# A minibinder against a DUF2383 domain-containing protein

The target is a DUF2383 domain-containing protein from Alphaproteobacteria, or possibly one domain of it. Its binding site spans two helical stretches, where charged and amide side chains lie among a few nonpolar ones.

Target sequence: MTTTNFSQLLLVALDDLREGRRSLACRMQKVAVATNDAVTRETFRTLITRSNEEANILGQMLGDPDGKPNLWANGIMDDALRDVASTAQGRVRDVAVIGAIRKFLAADIVSLETAIALDQYEGAAKNQALNAFRQQARDTDHLLRERLAELTRSLAGE

Starting binder, 64 residues: MRRKLTPEQRERLKQVFLKIYPQIREYFGGDLDSPEFQKLLNGFIDARLAAAGPDDDDALFRDF

Backbone model:
Amino acid sequence: MTTTNFSQLLLVALDDLREGRRSLACRMQKVAVATNDAVTRETFRTLITRSNEEANILGQMLGDPDGKPNLWANGIMDDALRDVASTAQGRVRDVAVIGAIRKFLAADIVSLETAIALDQYEGAAKNQALNAFRQQARDTDHLLRERLAELTRSLAGE
Amino acid sequence: MRRKLTPEQRERLKQVFLKIYPQIREYFGGDLDSPEFQKLLNGFIDARLAAAGPDDDDALFRDF
């Protein structure tokens, strides 16, 4: 099937956001339990909870159509799980998984901005929720950026 | 299967939802009876009911 207009593309974009959240929530627990920094670990646990909630909210917007895999979300989470498997427990792993999850958040923010623009063109009926999701993603990225800086400051001082 | 919510419990979950997403509170102002708001709230509630055990009120009502 070919997407031929912005209304169809908005539905594709919303499904992609939902499936990305499902992918993260399904796979992130393994990342969280492997994380040593307590602040980072709790941020990851909160992200799991939010992603499940937001996926259900997006499902209500969509009327629950069949989801298609989110390929970038699956790939980024594959990379994050490889980082868990290939790093020593402690600050080295923490920095690696922070970087992986910040990549997820960056892609999600781009996807949210696209959906917001399409929604604005289509009458802005969903903008309030999409902007709220974007702010949650921005806030999470900010916290992780601060943790990255803190964890690498200690390494530099060794 | 899923636990039934009392009106008090549903109101409590609404307040949790609005605390987590203050931008949604701002957008709807005082019009929280609208079908549009109720749709968002129902999605949130469904996720909480799926995640919480039948007697796990702490998980159900957690506001962070």

All structures and binding changes here are computed predictions, not laboratory measurements. Each mutant is made from, and compared with, the parent sequence, meaning the best design so far.

## Helix 1 and the turn into helix 2

The first mutation is Y21W. Binder Y21, in the loop after helix 1, hydrogen-bonds to target E54 and rests against E54, A132, F133 and Q136. Carrying Y21W, the binder is predicted to be greatly impaired relative to the parent sequence. No reliable bound arrangement emerges. Tryptophan is bulkier and lacks the hydroxyl, so it probably suits neither the space nor the hydrogen bond.

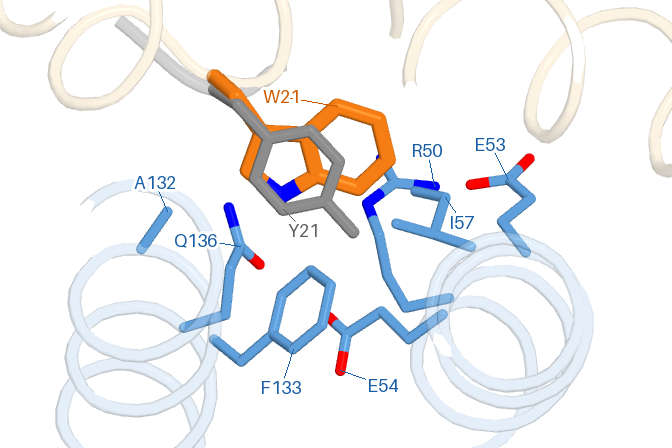
Y21W laid onto the parent's pose, with the old side chain gray, the new one orange and target residues, including E54, A132, F133 and Q136, blue. Each close-up shows one of several predicted models, with close polar atoms joined by dashes; the text counts only contacts that most of the models share.

I20V shortens a helix 1 residue that lies against target R50 and has a backbone hydrogen bond to Q136. Relative to the parent sequence, predicted binding deteriorates. Valine keeps both contacts, but binder F44 loses touch with target I57, which suggests that a small local change shifts the seating of helix 3.

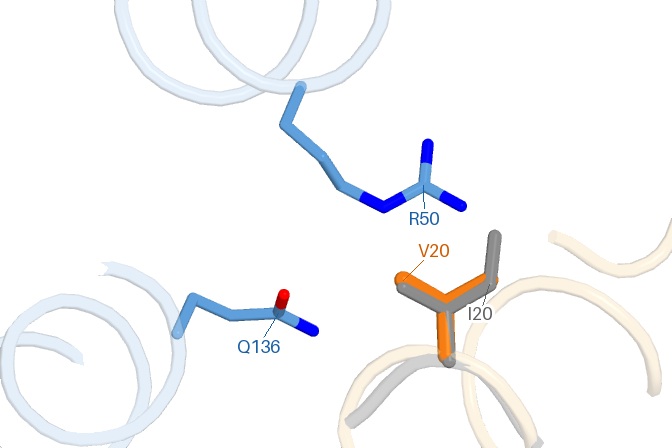
I20V with target R50 and Q136.

Q23Y and R62Q come together. Binder Q23, in helix 2, touches target A132 and Q135, while loop residue R62 has no steady target partner. The modelled hold on the target is far looser, and the binder finds no dependable placement. An aromatic ring may crowd the surface near A132, but the two mutations cannot be judged separately.

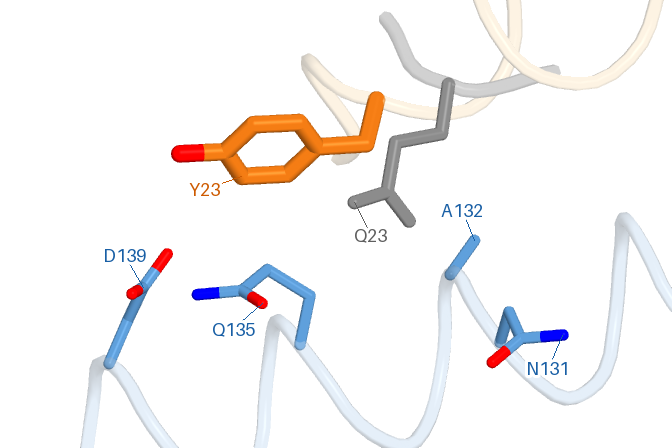
Q23Y with target N131, A132, Q135 and D139.

## The face of helix 3 and the contacts with target R50

G43H and F44K alter neighbors in helix 3. Binder G43 grazes target E53, N56, I57 and Q60, and F44 lies against E53 and I57. Computed binding deteriorates sharply versus the parent sequence, with no well-defined complex. Histidine adds bulk where the helices approach, and lysine replaces a nonpolar ring with a charge. Either could be responsible.

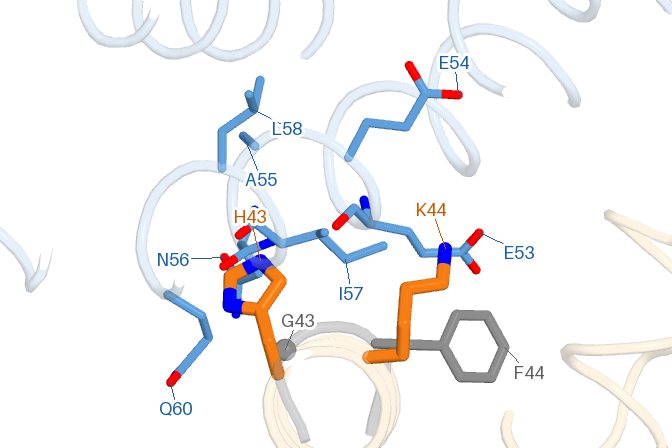
G43H and F44K laid onto the parent's pose, near target E53, N56, I57 and Q60.

The next mutant pairs L40D with F64A. Binder L40 contacts target I57 and A129, and the terminal F64 has a backbone hydrogen bond to R50. In this mutant, predicted recognition of the target is much poorer, and the binder's position is uncertain. A carboxylate between nonpolar residues would give up water without gaining a partner, although losing the F64 ring may also matter.

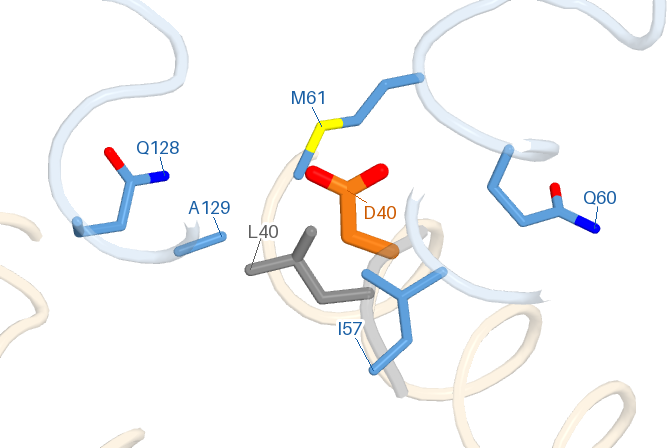
L40D laid onto the parent's pose, near target I57, Q60, M61, Q128 and A129.

F44Q changes only the binder ring that covers target E53 and I57. Carrying it, the binder is expected to bind far more weakly than the parent sequence. No trustworthy pose remains. This mutant isolates position 44, where a flexible, polar amide apparently cannot replace the broad nonpolar surface of phenylalanine.

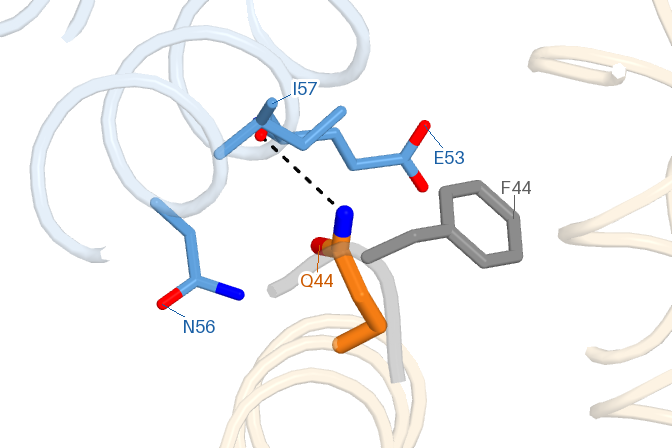
F44Q with target E53, N56 and I57.

I20S and L40M are made together, still on the starting design. Binder I20 meets target R50 and Q136, and L40 meets I57 and A129. Relative to the parent sequence, predicted binding improves, and both mutations are carried forward.

S20 hydrogen-bonds to R50 and keeps the backbone bond to Q136, while M40 retains both of leucine's partners. Elsewhere, binder Y21 switches its hydrogen bond from target E54 to E53, and F64 settles against T46 and T49. Binder K39 loses target Q60, and F44 loses I57. A hydroxyl suits arginine's polar tip, and flexible methionine may let the interface resettle, but neither mutation can take the credit alone.

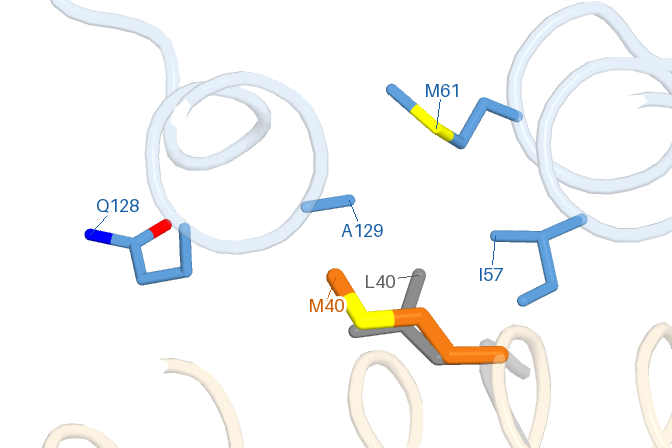
L40M with target I57, M61, Q128 and A129.

## Helix 4 and the positions facing target R50 and E53

A59I enlarges a helix 4 residue that has no lasting contact with the target. The predicted hold becomes much looser than that of the new parent sequence. Isoleucine has no steady partner either, while binder Q23 loses target A132 and binder R48 moves away from the like-charged target R50. These changes hardly explain so large an effect; the branched side chain may disturb the binder's own fold.

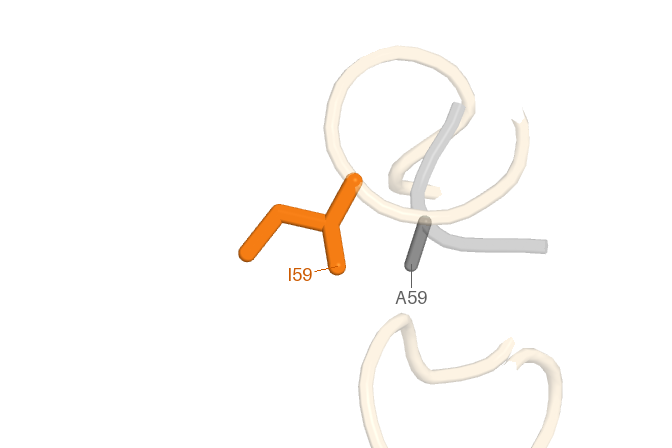
A59I, with no target residue close enough to be drawn.

S20D replaces the binder serine that hydrogen-bonds to target R50 and has a backbone bond to Q136. Modelled binding deteriorates severely versus the parent sequence, leaving no credible docking. Aspartate might seem a natural partner for R50, but target E53 and E54 are also nearby, and their repulsion plausibly outweighs the attraction.

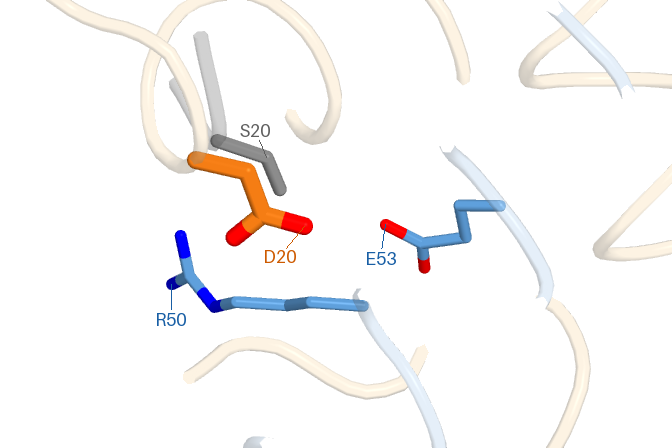
S20D with target R50 and E53.

F44G removes the binder ring that now rests on target E53. In this mutant, predicted recognition is far poorer, and no bound position is well defined. Glycine probably leaves a gap and destabilizes helix 3. Together with the lysine and glutamine mutants, it points to a need for nonpolar bulk here.

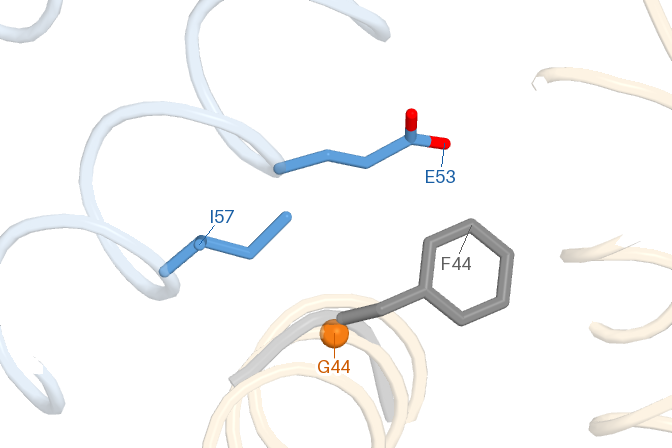
F44G laid onto the parent's pose, near target E53 and I57.

## The rim of the interface and beyond

G30D alters the loop after helix 2, where binder G30 makes no regular target contact. Carrying G30D, the binder is improved in predicted binding, and this mutant becomes the parent sequence. D30 has no steady target partner either, so contacts do not explain the gain. Aspartate might restrict a flexible loop.

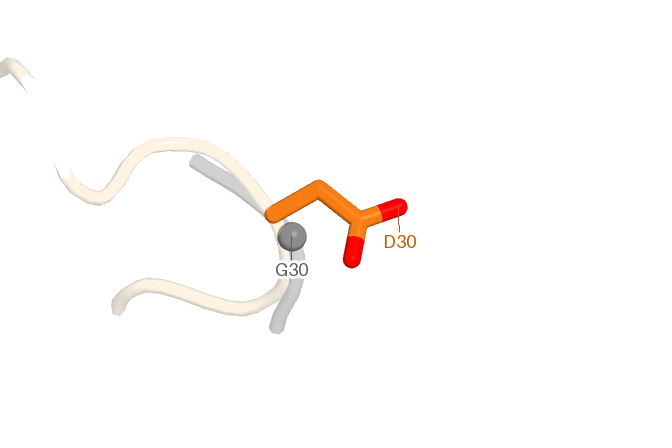
G30D, with no target residue near enough to show.

D46V changes a helix 3 residue that only brushes target N56. Relative to the parent sequence, computed binding deteriorates greatly. Valine brushes N56 just as lightly, so the cause probably lies within the binder. Its beta-branched side chain may sit awkwardly here, or the aspartate may provide internal polar interactions.

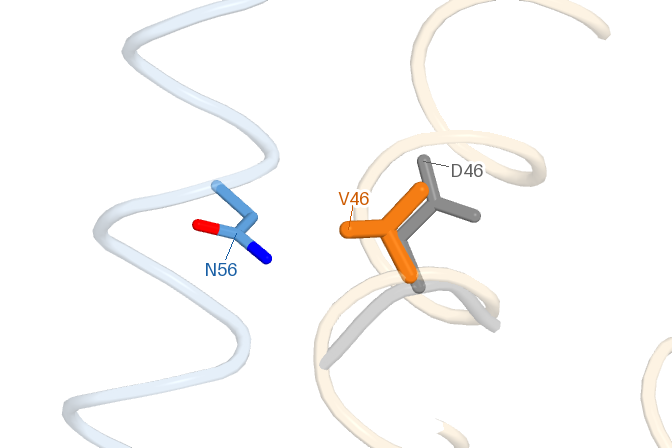
D46V with target N56.

E26D shortens an acidic side chain in helix 2 that has no persistent target contact. The predicted hold on the target is tighter, and D26 joins the parent sequence. It too makes no steady contact. The charge simply sits closer to the backbone, and the interface offers no clear reason for the benefit.

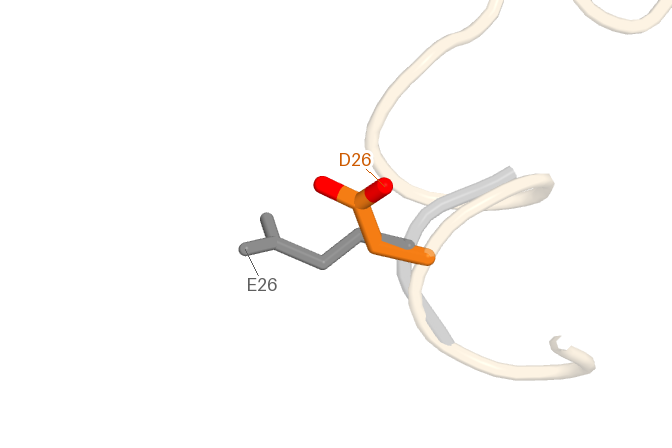
E26D, with no target residue within drawing range.

## The face of helix 2

F28S replaces a binder ring that leans on target Q128. Predicted binding deteriorates versus the parent sequence. Serine makes no steady target contact, and binder I24 also loses Q128. Binder Y21 trades target I57 for Q136, while F44 regains I57. The ring at position 28 probably helps seat helix 2 against Q128.

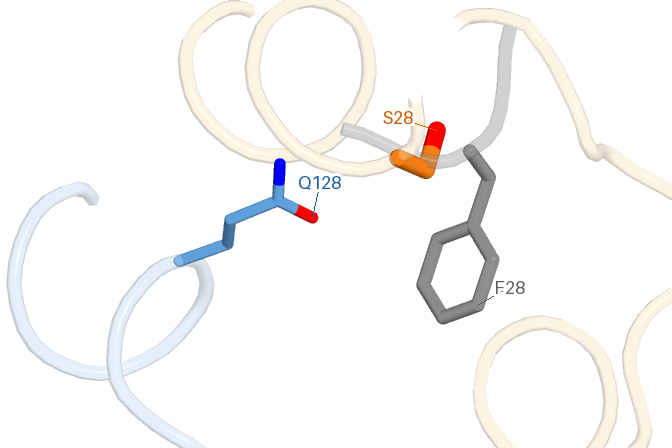
F28S with target Q128.

I24V trims one carbon from a binder residue that touches target Q128 and A129. In the I24V mutant, modelled recognition is much poorer. Valine only skims A132. Binder Y21 moves its hydrogen bond from target E53 back to E54, and exchanges I57 and A132 for R50 and Q136. Isoleucine's extra reach seems to set the position of the nearby tyrosine as well as its own, so even a conservative mutation can reorganize an interface.

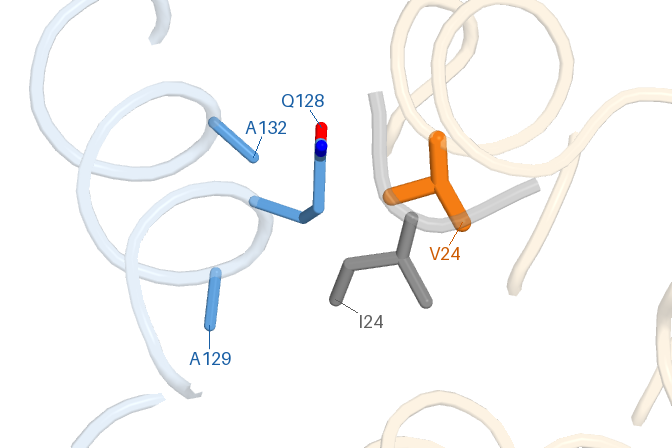
I24V with target Q128, A129 and A132.

## Around target E53

A47L enlarges a helix 3 residue nestled against target N52, E53 and N56. Carrying A47L, the binder is predicted to be severely impaired, and it has no reliable placement. A methyl group fits where the helices come close, whereas leucine probably forces them apart.

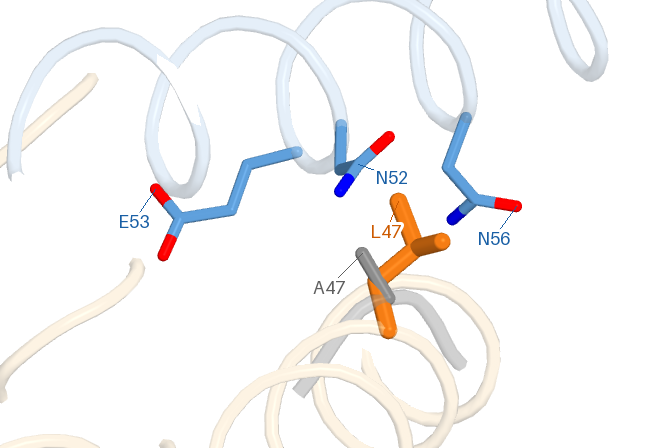
A47L with target N52, E53 and N56.

S20R puts a positive charge in place of the binder serine linked to target R50 and Q136. Relative to the parent sequence, predicted binding persists about unchanged, so serine stays. Arginine lies along R50 and Q136, keeps the backbone bond and forms a salt bridge with E53. Binder Y21 shifts its hydrogen bond from E53 to E54 and trades I57 for Q136, while I24 gains A132 and A47 loses N52. The salt bridge may be offset by these rearrangements or by the like charge of R50.

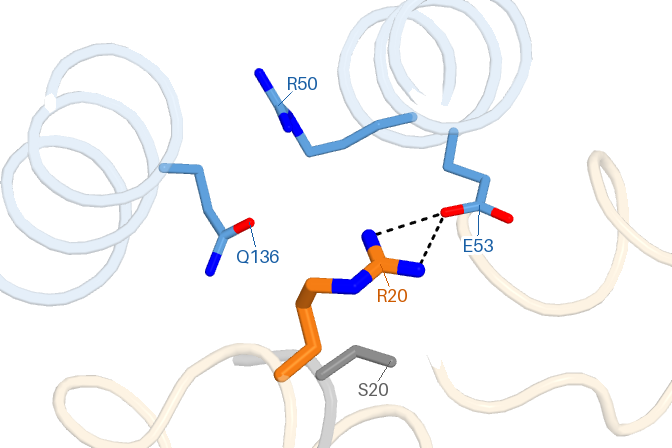
S20R with target R50, E53 and Q136.

## The interface as a whole

The best design carries I20S, E26D, G30D and L40M. It is predicted to bind far better than the starting design, and its interface is modelled with confidence.

Final sequence: MRRKLTPEQRERLKQVFLKSYPQIRDYFGDDLDSPEFQKMLNGFIDARLAAAGPDDDDALFRDF

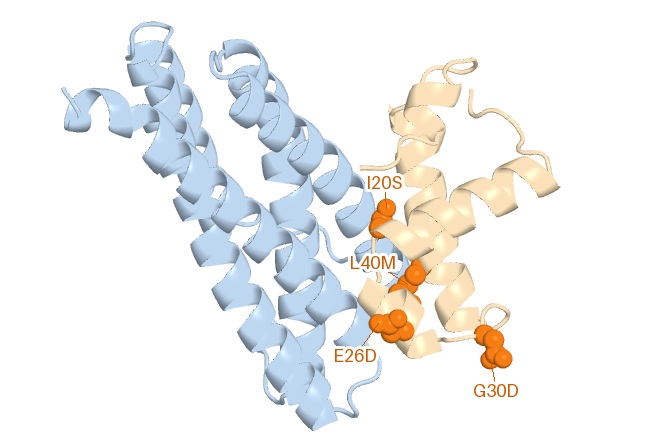
The final complex, with the target pale blue, the binder pale orange and the side chains that differ from the start as orange spheres.

The predictions favor a closely fitted, largely nonpolar binder face with a few polar links. Tyrosine at 21 spans both target stretches, touching E54, I57, A132 and F133 and hydrogen-bonding to E53. In helix 2, isoleucine at 24 and phenylalanine at 28 cover the region around target Q128. In helix 3, the favored residues are a nonpolar one such as methionine at 40 against target I57, phenylalanine at 44 against E53, and a small alanine at 47.

Position 20 accepts serine or arginine, both seen alongside M40. Binder Q23, Y27, G43, R48 and F64 complete the interface, with R48 forming a salt bridge to target E53, although none is tested alone. Away from the target, the predictions favor aspartate at 26 and 30 and keeping A59, along with D46 at the rim.

They disfavor an acid at 20 and probably at 40, valine at 20, extra bulk at 21 or 47, shorter side chains at 24 or 28, and loss of the ring at 44.